# Mutating a Minibinder Against a NifU Family Protein

The binder covered a surface where helices rich in arginine, lysine and histidine met loops bearing cysteines, with a few nonpolar side chains among them. This surface belonged to a bacterial SUF system NifU family Fe-S cluster assembly protein.

Target sequence: MSESLYRDTLKDHMHHQRFAGRLEPADLKAVVHNPLCGDELELTIVLGGDPSKGAQRPIQEARNQVRACSICVASASLMGESIQGLSLEEANNLGTTFREAMETGELPDSPPEFLPPLMAIRKHKSRIRCAALAWNALEECTQQVTNPKLEG

Starting minibinder, 63 residues: NFNMLEFEEAMLEFSEDELIELTKKKYGDRDAKIFLRWLQTHPLSDETISVLEKTMEIMKELQ

Structure prediction before any mutation:
Amino acid sequence: MSESLYRDTLKDHMHHQRFAGRLEPADLKAVVHNPLCGDELELTIVLGGDPSKGAQRPIQEARNQVRACSICVASASLMGESIQGLSLEEANNLGTTFREAMETGELPDSPPEFLPPLMAIRKHKSRIRCAALAWNALEECTQQVTNPKLEG
Amino acid sequence: NFNMLEFEEAMLEFSEDELIELTKKKYGDRDAKIFLRWLQTHPLSDETISVLEKTMEIMKELQ
């Protein structure tokens, strides 16, 4: 019953990507690829708040331009919906939670709303890399702020 | 036109291992290997699309 609702949520995000597109100008930009199949995702972020606050600055708007499988689209959509208004650090912590849940197979107590629908992807182990792509781009954007010499 | 979104959506009801095995049992090893390669690298040849159509039929029969 709840699994059916989560699959319906994934299907909706596959059909209707939230926060699709590209921001220009953007404060942060990352382009990531899946090396096995050429899936590509570009994350663009405009940061708000005090410019001196680094990763503590809130995400004013983030958008993903996606050329990839439907699972990547759905994951990018759920991420986009979840991270608007969070600090960059808070948003990146959601990515850590995602990766831990994919690795362990278990939801944390009181999971973030985006995560239970994505647990269905675990049955499709070839697709976990697709689902991670948006979160990889977010991590790269965060590293540009916390460690500029890692900027590629 | 093959509807890739509809196909990937239907796959959510099954595991990859189930679909590989069902394709193998109904259509043989060659088609199962083509499906497996699609899962890994997403090639879009006419041959691959033909196998995806066969796997879609299996999924529809089981729903």

In the binder's first helix, L5 and L12 lay against the patch around target M14, while E8, E9 and E13 met polar and basic groups. Binder E16 reached target H124 and S126, and binder W38 rested on target R127. All structures and effects on binding were computed, not measured. Each round mutated the running best, initially the starting design.

Round 1. E to Q at positions 8 and 16 — predicted call: worse. Binder E8 had formed a salt bridge with target R127 and hydrogen bonds with target S70, while binder E16 had bonded to target S126. Glutamine has a similar shape but no charge, and the variant could not be placed reliably. Charge probably mattered at one or both sites.

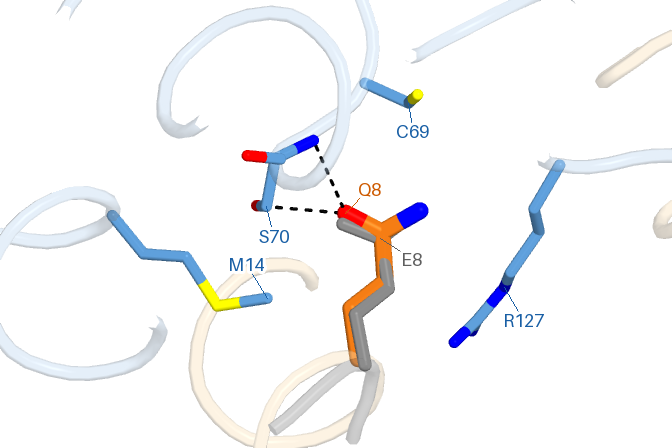
E to Q at position 8 near target S70 and R127, with the old side chain gray, the new one orange and target residues blue. These views use one predicted model apiece and draw its polar contacts as dashes; the discussion ignores those that don't recur across predictions.

Round 2. Introducing L to N at position 39 and H to E at position 42 raised the predicted affinity. In the binder's third helix, L39 had only grazed target S126 and R127, whereas asparagine hydrogen-bonded to the former and packed against the latter. Loop position 42 kept its contact with target C37 but left C69. Binder M11 also gained packing on target H124 and R127, and binder E16 a backbone bond to target K123. Either mutation could have been responsible, and both entered the running best.

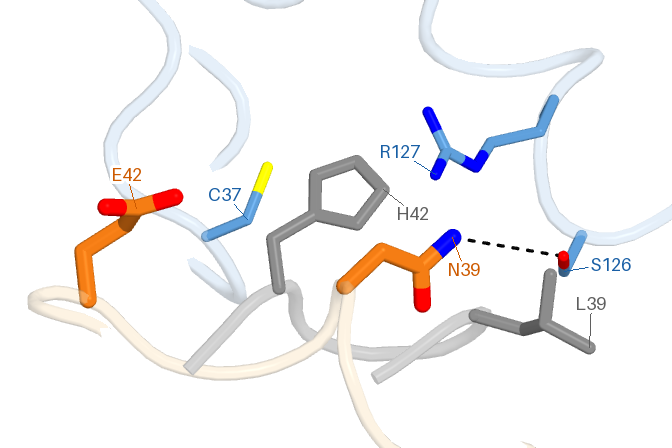
H to E at position 42 and L to N at position 39 near target C37, S126 and R127, with the old binder laid onto the new pose.

Round 3. Predicted affinity following A to N at position 10, E to D at position 13 and M to F at position 56 turned out about unchanged. The shorter aspartate lost packing against target R7 but retained salt bridges to target R7 and K11, which may have sufficed. The other positions made no lasting contact, and none of the mutations was kept.

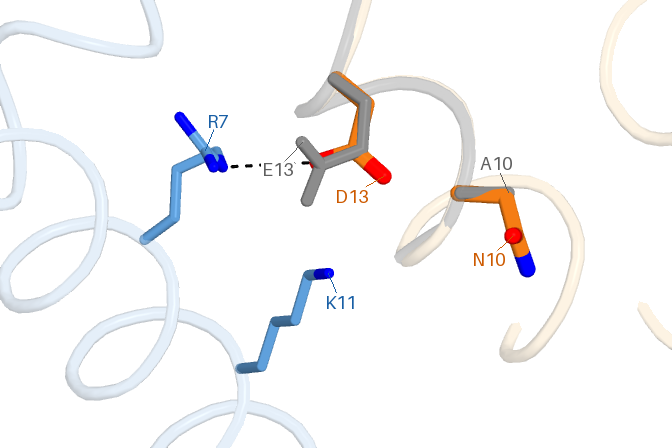
E to D at position 13 and A to N at position 10, with target R7 and K11.

Round 4. E to D at position 13 with S to A at position 50 — predicted call: worse. This time binder D13 bridged only to target R7. Binder M11 also left target R127, and binder E16 lost its bond to the target S126 backbone. Position 50 lay off the interface in the fourth helix. Since aspartate had been tolerated in round 3, it could not take the blame alone.

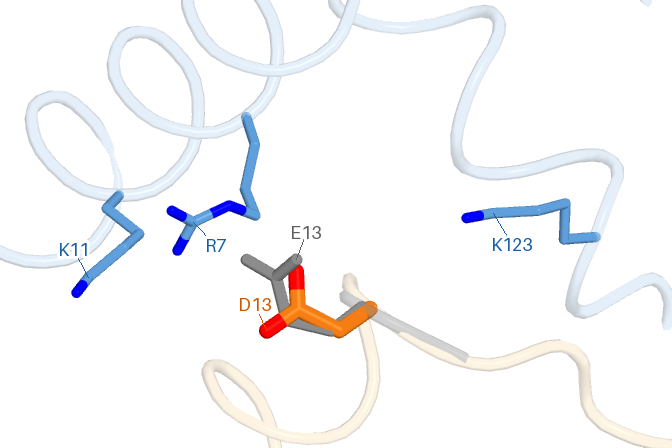
E to D at position 13, with target R7, K11 and K123.

Round 5. Introducing M to T at position 11, E to D at position 13 and E to T at position 16 lowered the predicted affinity. Binder M11 had packed on target H124 and R127, and binder E16 had engaged the target from K123 through S126. No dependable pose emerged, perhaps because three contacting side chains were shortened together.

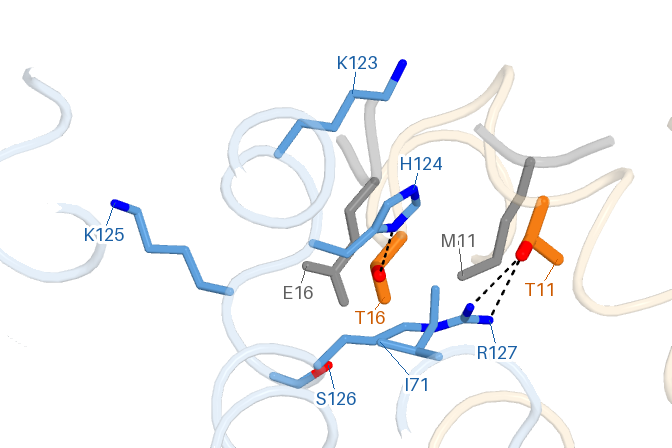
E to T at position 16 and M to T at position 11, with target I71 and K123 through R127.

Round 6. Modelled affinity following E to F at positions 8 and 13 and E to D at position 9 turned out far lower. The glutamates at 8 and 13 had paired with target R127, R7 and K11, and binder E9 had hydrogen-bonded to target H15. Phenylalanine cannot form salt bridges, which may explain why the variant found no convincing placement.

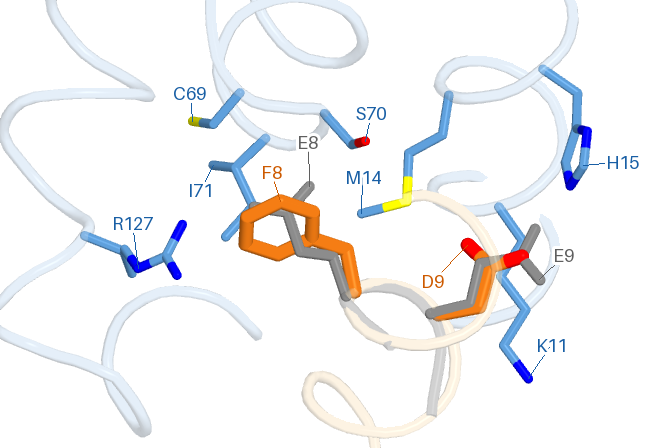
E to F at position 8 and E to D at position 9, laid onto the earlier pose near target K11, H15, S70 and R127.

Round 7. M to F at position 56 — predicted call: no real difference. Neither side chain at this fourth-helix site held on to the target. Binder E42 picked up a contact with target G38 without evident benefit, and the running best stood.

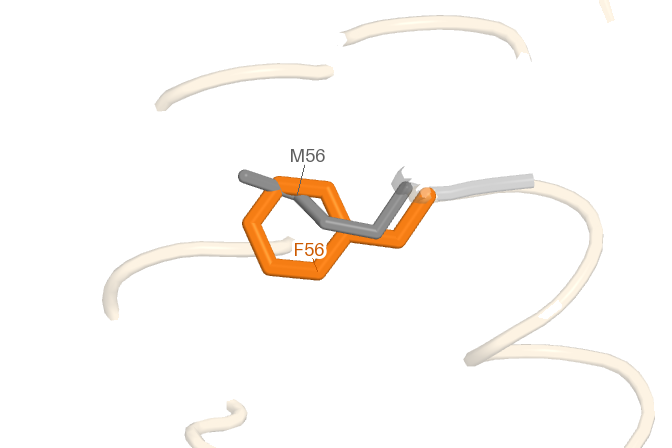
M to F at position 56, with no target residue near enough to draw.

Round 8. Introducing E to Y at position 13 and W to D at position 38 sharply lowered the expected affinity. One mutation removed the charge that paired with target R7 and K11, and the other removed the broad ring lying against target R127. The pose became uncertain, and the two costs could not be separated.

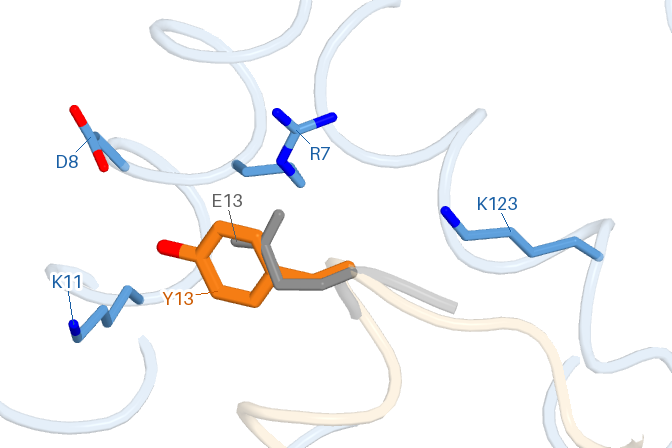
E to Y at position 13, with target R7, D8, K11 and K123.

Round 9. Computed affinity following E to H at position 9 turned out lower. Histidine still touched target K11 but lost the packing and hydrogen bond with target H15. Binder E8 also lost its salt bridge, M11 its packing on target R127, and N39 its bond to target S126. The glutamate therefore seemed to help seat the wider interface.

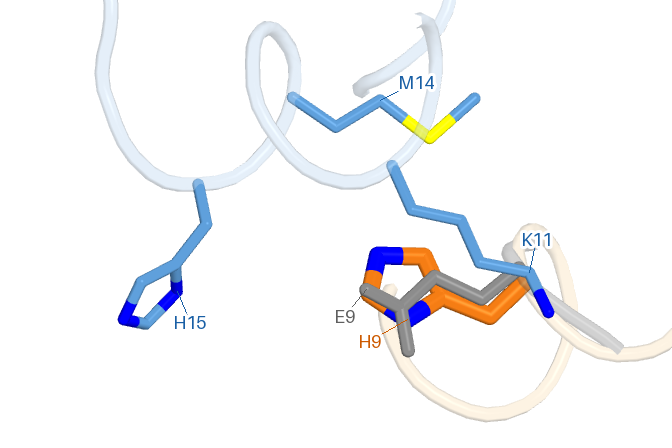
E to H at position 9, with target K11, M14 and H15.

Round 10. E to K at position 53 — predicted call: about the same. The charge reversal fell in the fourth helix, where neither residue steadily touched the target, which probably explained the tolerance. It was not carried forward.

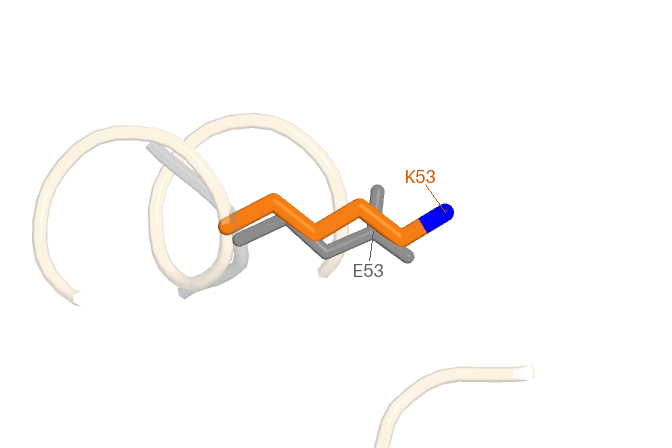
E to K at position 53, with no target residue near enough to draw.

Round 11. Introducing L to F at position 12 lowered the predicted affinity. Leucine had fitted against target R7, L10, K11 and M14. The ring left R7 and K11 and reached target I71, A120, I121 and H124, while binder E16 lost its bond to the target S126 backbone. The added bulk apparently disturbed the fit despite finding new partners.

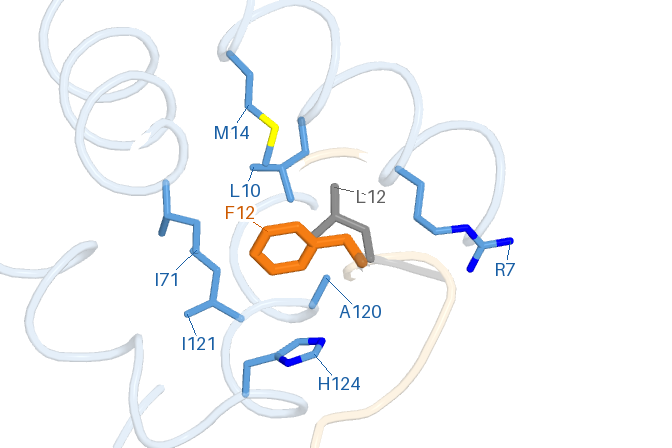
L to F at position 12, with target R7, L10, M14, I71, A120, I121 and H124.

Round 12. Predicted affinity following L to I at position 36, L to V at position 44 and M to F at position 56 turned out higher. None of these binder sites steadily touched the target, and binder N39 lost its bond to target S126, so the contacts did not explain the gain. The position 56 mutation had been neutral alone, suggesting a role for the others or the combination. All three joined the running best.

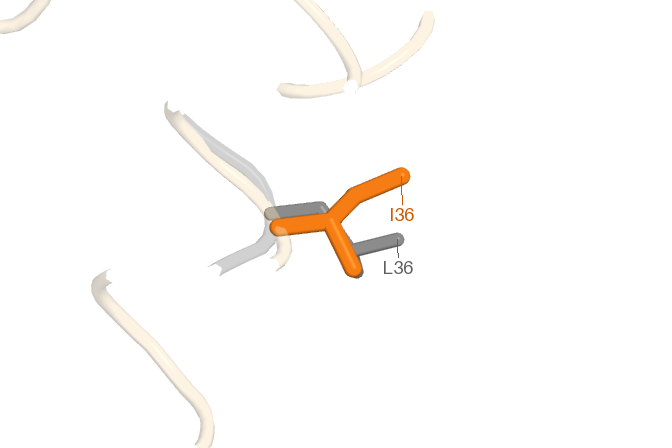
L to I at binder position 36, with no target residue near enough to draw.

Round 13. T to V at position 48 — predicted call: far better. This replaced a hydroxyl with a methyl group in the fourth helix, without steady target contact before or after. Elsewhere, binder N39 gained a backbone hydrogen bond with target R127, and binder E42 packed against that arginine, although it also approached the like-charged target D39. Better internal packing may have repositioned this part of the binder. The variant became the running best.

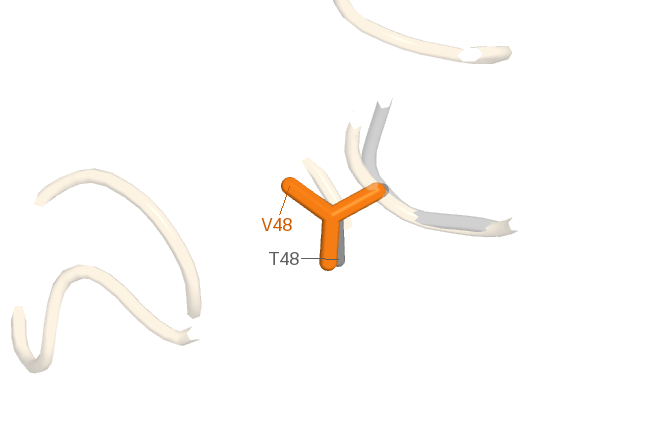
T to V at position 48, with no target residue near enough to draw.

Round 14. Introducing E to M at position 16 greatly lowered the modelled affinity. Methionine at this second-helix site kept the backbone bond to target K123 and the packing on target H124. It lost the hydrogen bonds to the backbone of target K125 and S126 and to the serine's side chain, and binder N39 and Q40 lost backbone bonds with target R129. A carboxylate readily accepts bonds from backbone amides and hydroxyls, a role that nonpolar packing apparently could not replace.

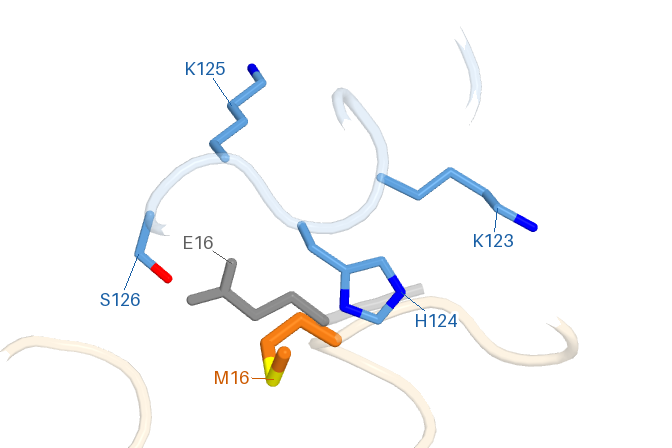
E to M at position 16, with target K123 through S126.

Round 15. Expected affinity following E to D at positions 8 and 16 turned out far lower. Binder D8 kept its salt bridge to target R127 but missed the target S70 backbone. Binder D16 bonded to target H124 in place of K125 and S126, and binder W38 and N39 lost contacts with target R127. With both charges preserved, reach was the likely problem at one or both sites.

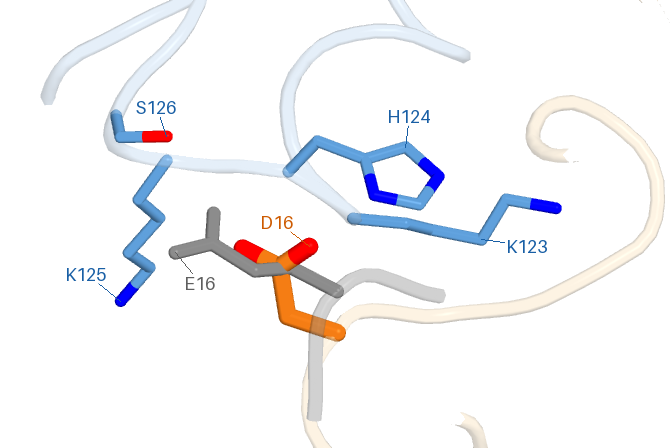
E to D at position 16, with target K123 through S126.

Round 16. L to S at position 19 with T to I at position 41 — predicted call: far worse. Binder L19, in the second helix, had only brushed target H124, while binder T41, in the third, had packed against target L36. The variant had no reliable pose. Losing the leucine might have loosened the binder's fold, but neither mutation was isolated.

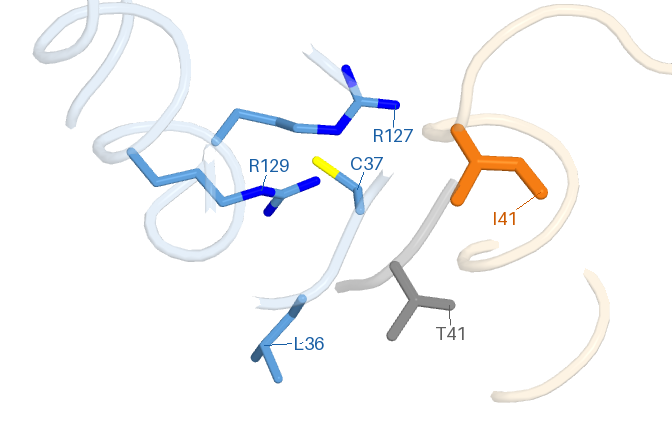
T to I at position 41, laid onto the earlier pose near target L36, C37, R127 and R129.

Round 17. Introducing L to Q at position 5 and E to S at position 16 lowered the predicted affinity steeply. Leucine had packed against target M14 and H15, which the polar glutamine only skimmed. Serine bonded to target H124 but no longer reached K125 or S126. Either loss could have contributed.

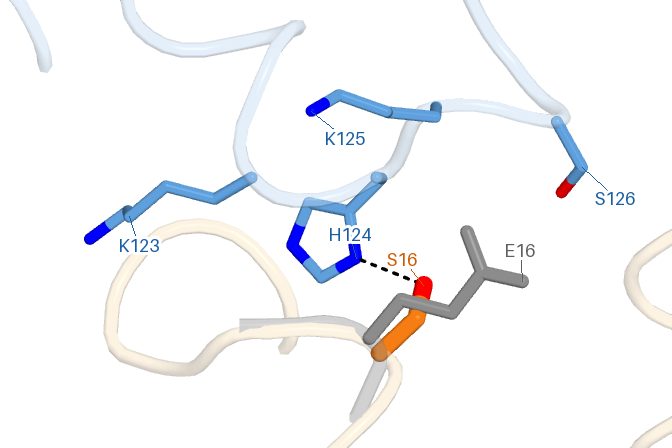
E to S at position 16, with target K123 through S126.

Round 18. Computed affinity following N to W at position 39 and T to I at position 41 turned out far lower. Tryptophan lay against target S126 and R127 but gave up the hydrogen bonds with target R127 and R129. Isoleucine lost touch with target L36, and binder E42 lost its salt bridge to target R129. Larger nonpolar groups seemed to fit this polar region poorly, though their separate effects were unknown.

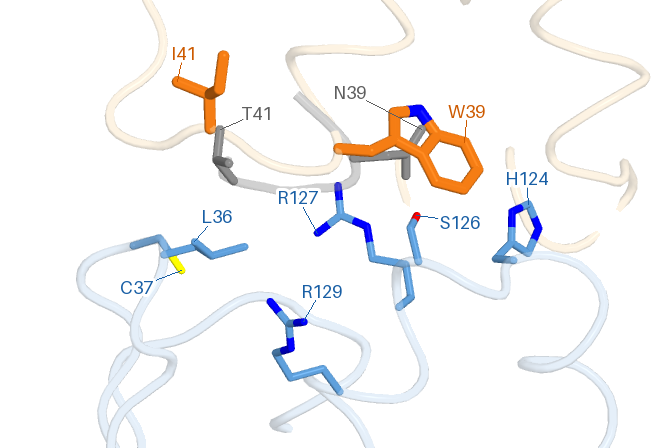
N to W at position 39 and T to I at position 41, with target L36, S126, R127 and R129.

The best design overall came from round 13 and was predicted to bind far better than the start. It carried I36, N39, E42, V44, V48 and F56.

Final sequence: NFNMLEFEEAMLEFSEDELIELTKKKYGDRDAKIFIRWNQTEPVSDEVISVLEKTFEIMKELQ

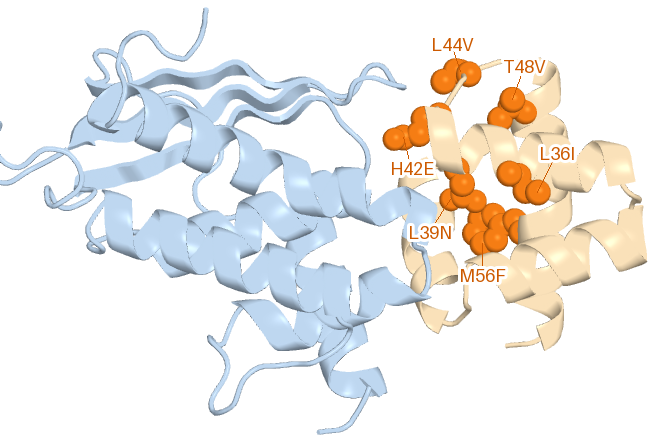
The final complex, with the target pale blue, the binder pale orange and side chains that differ from the start as orange spheres.

The predictions favored glutamates along this basic surface: binder E8 for target S70 and R127, binder E9 for target H15, binder E13 for target R7 and K11, and binder E16 for target K125 and S126. They favored leucines at binder positions 5 and 12 against target M14, with binder M11 and W38 packing on target H124 and R127, respectively. Polar residues at binder positions 39 to 42 suited the region around target R127 and R129, and valine at position 48 helped from outside the interface. The mutations to avoid, by these predictions, were histidine at 9, phenylalanine at 12 and methionine at 16. Combinations that neutralized the interface glutamates or added nonpolar bulk at 39 and 41 were also disfavored, as were most that shortened those glutamates.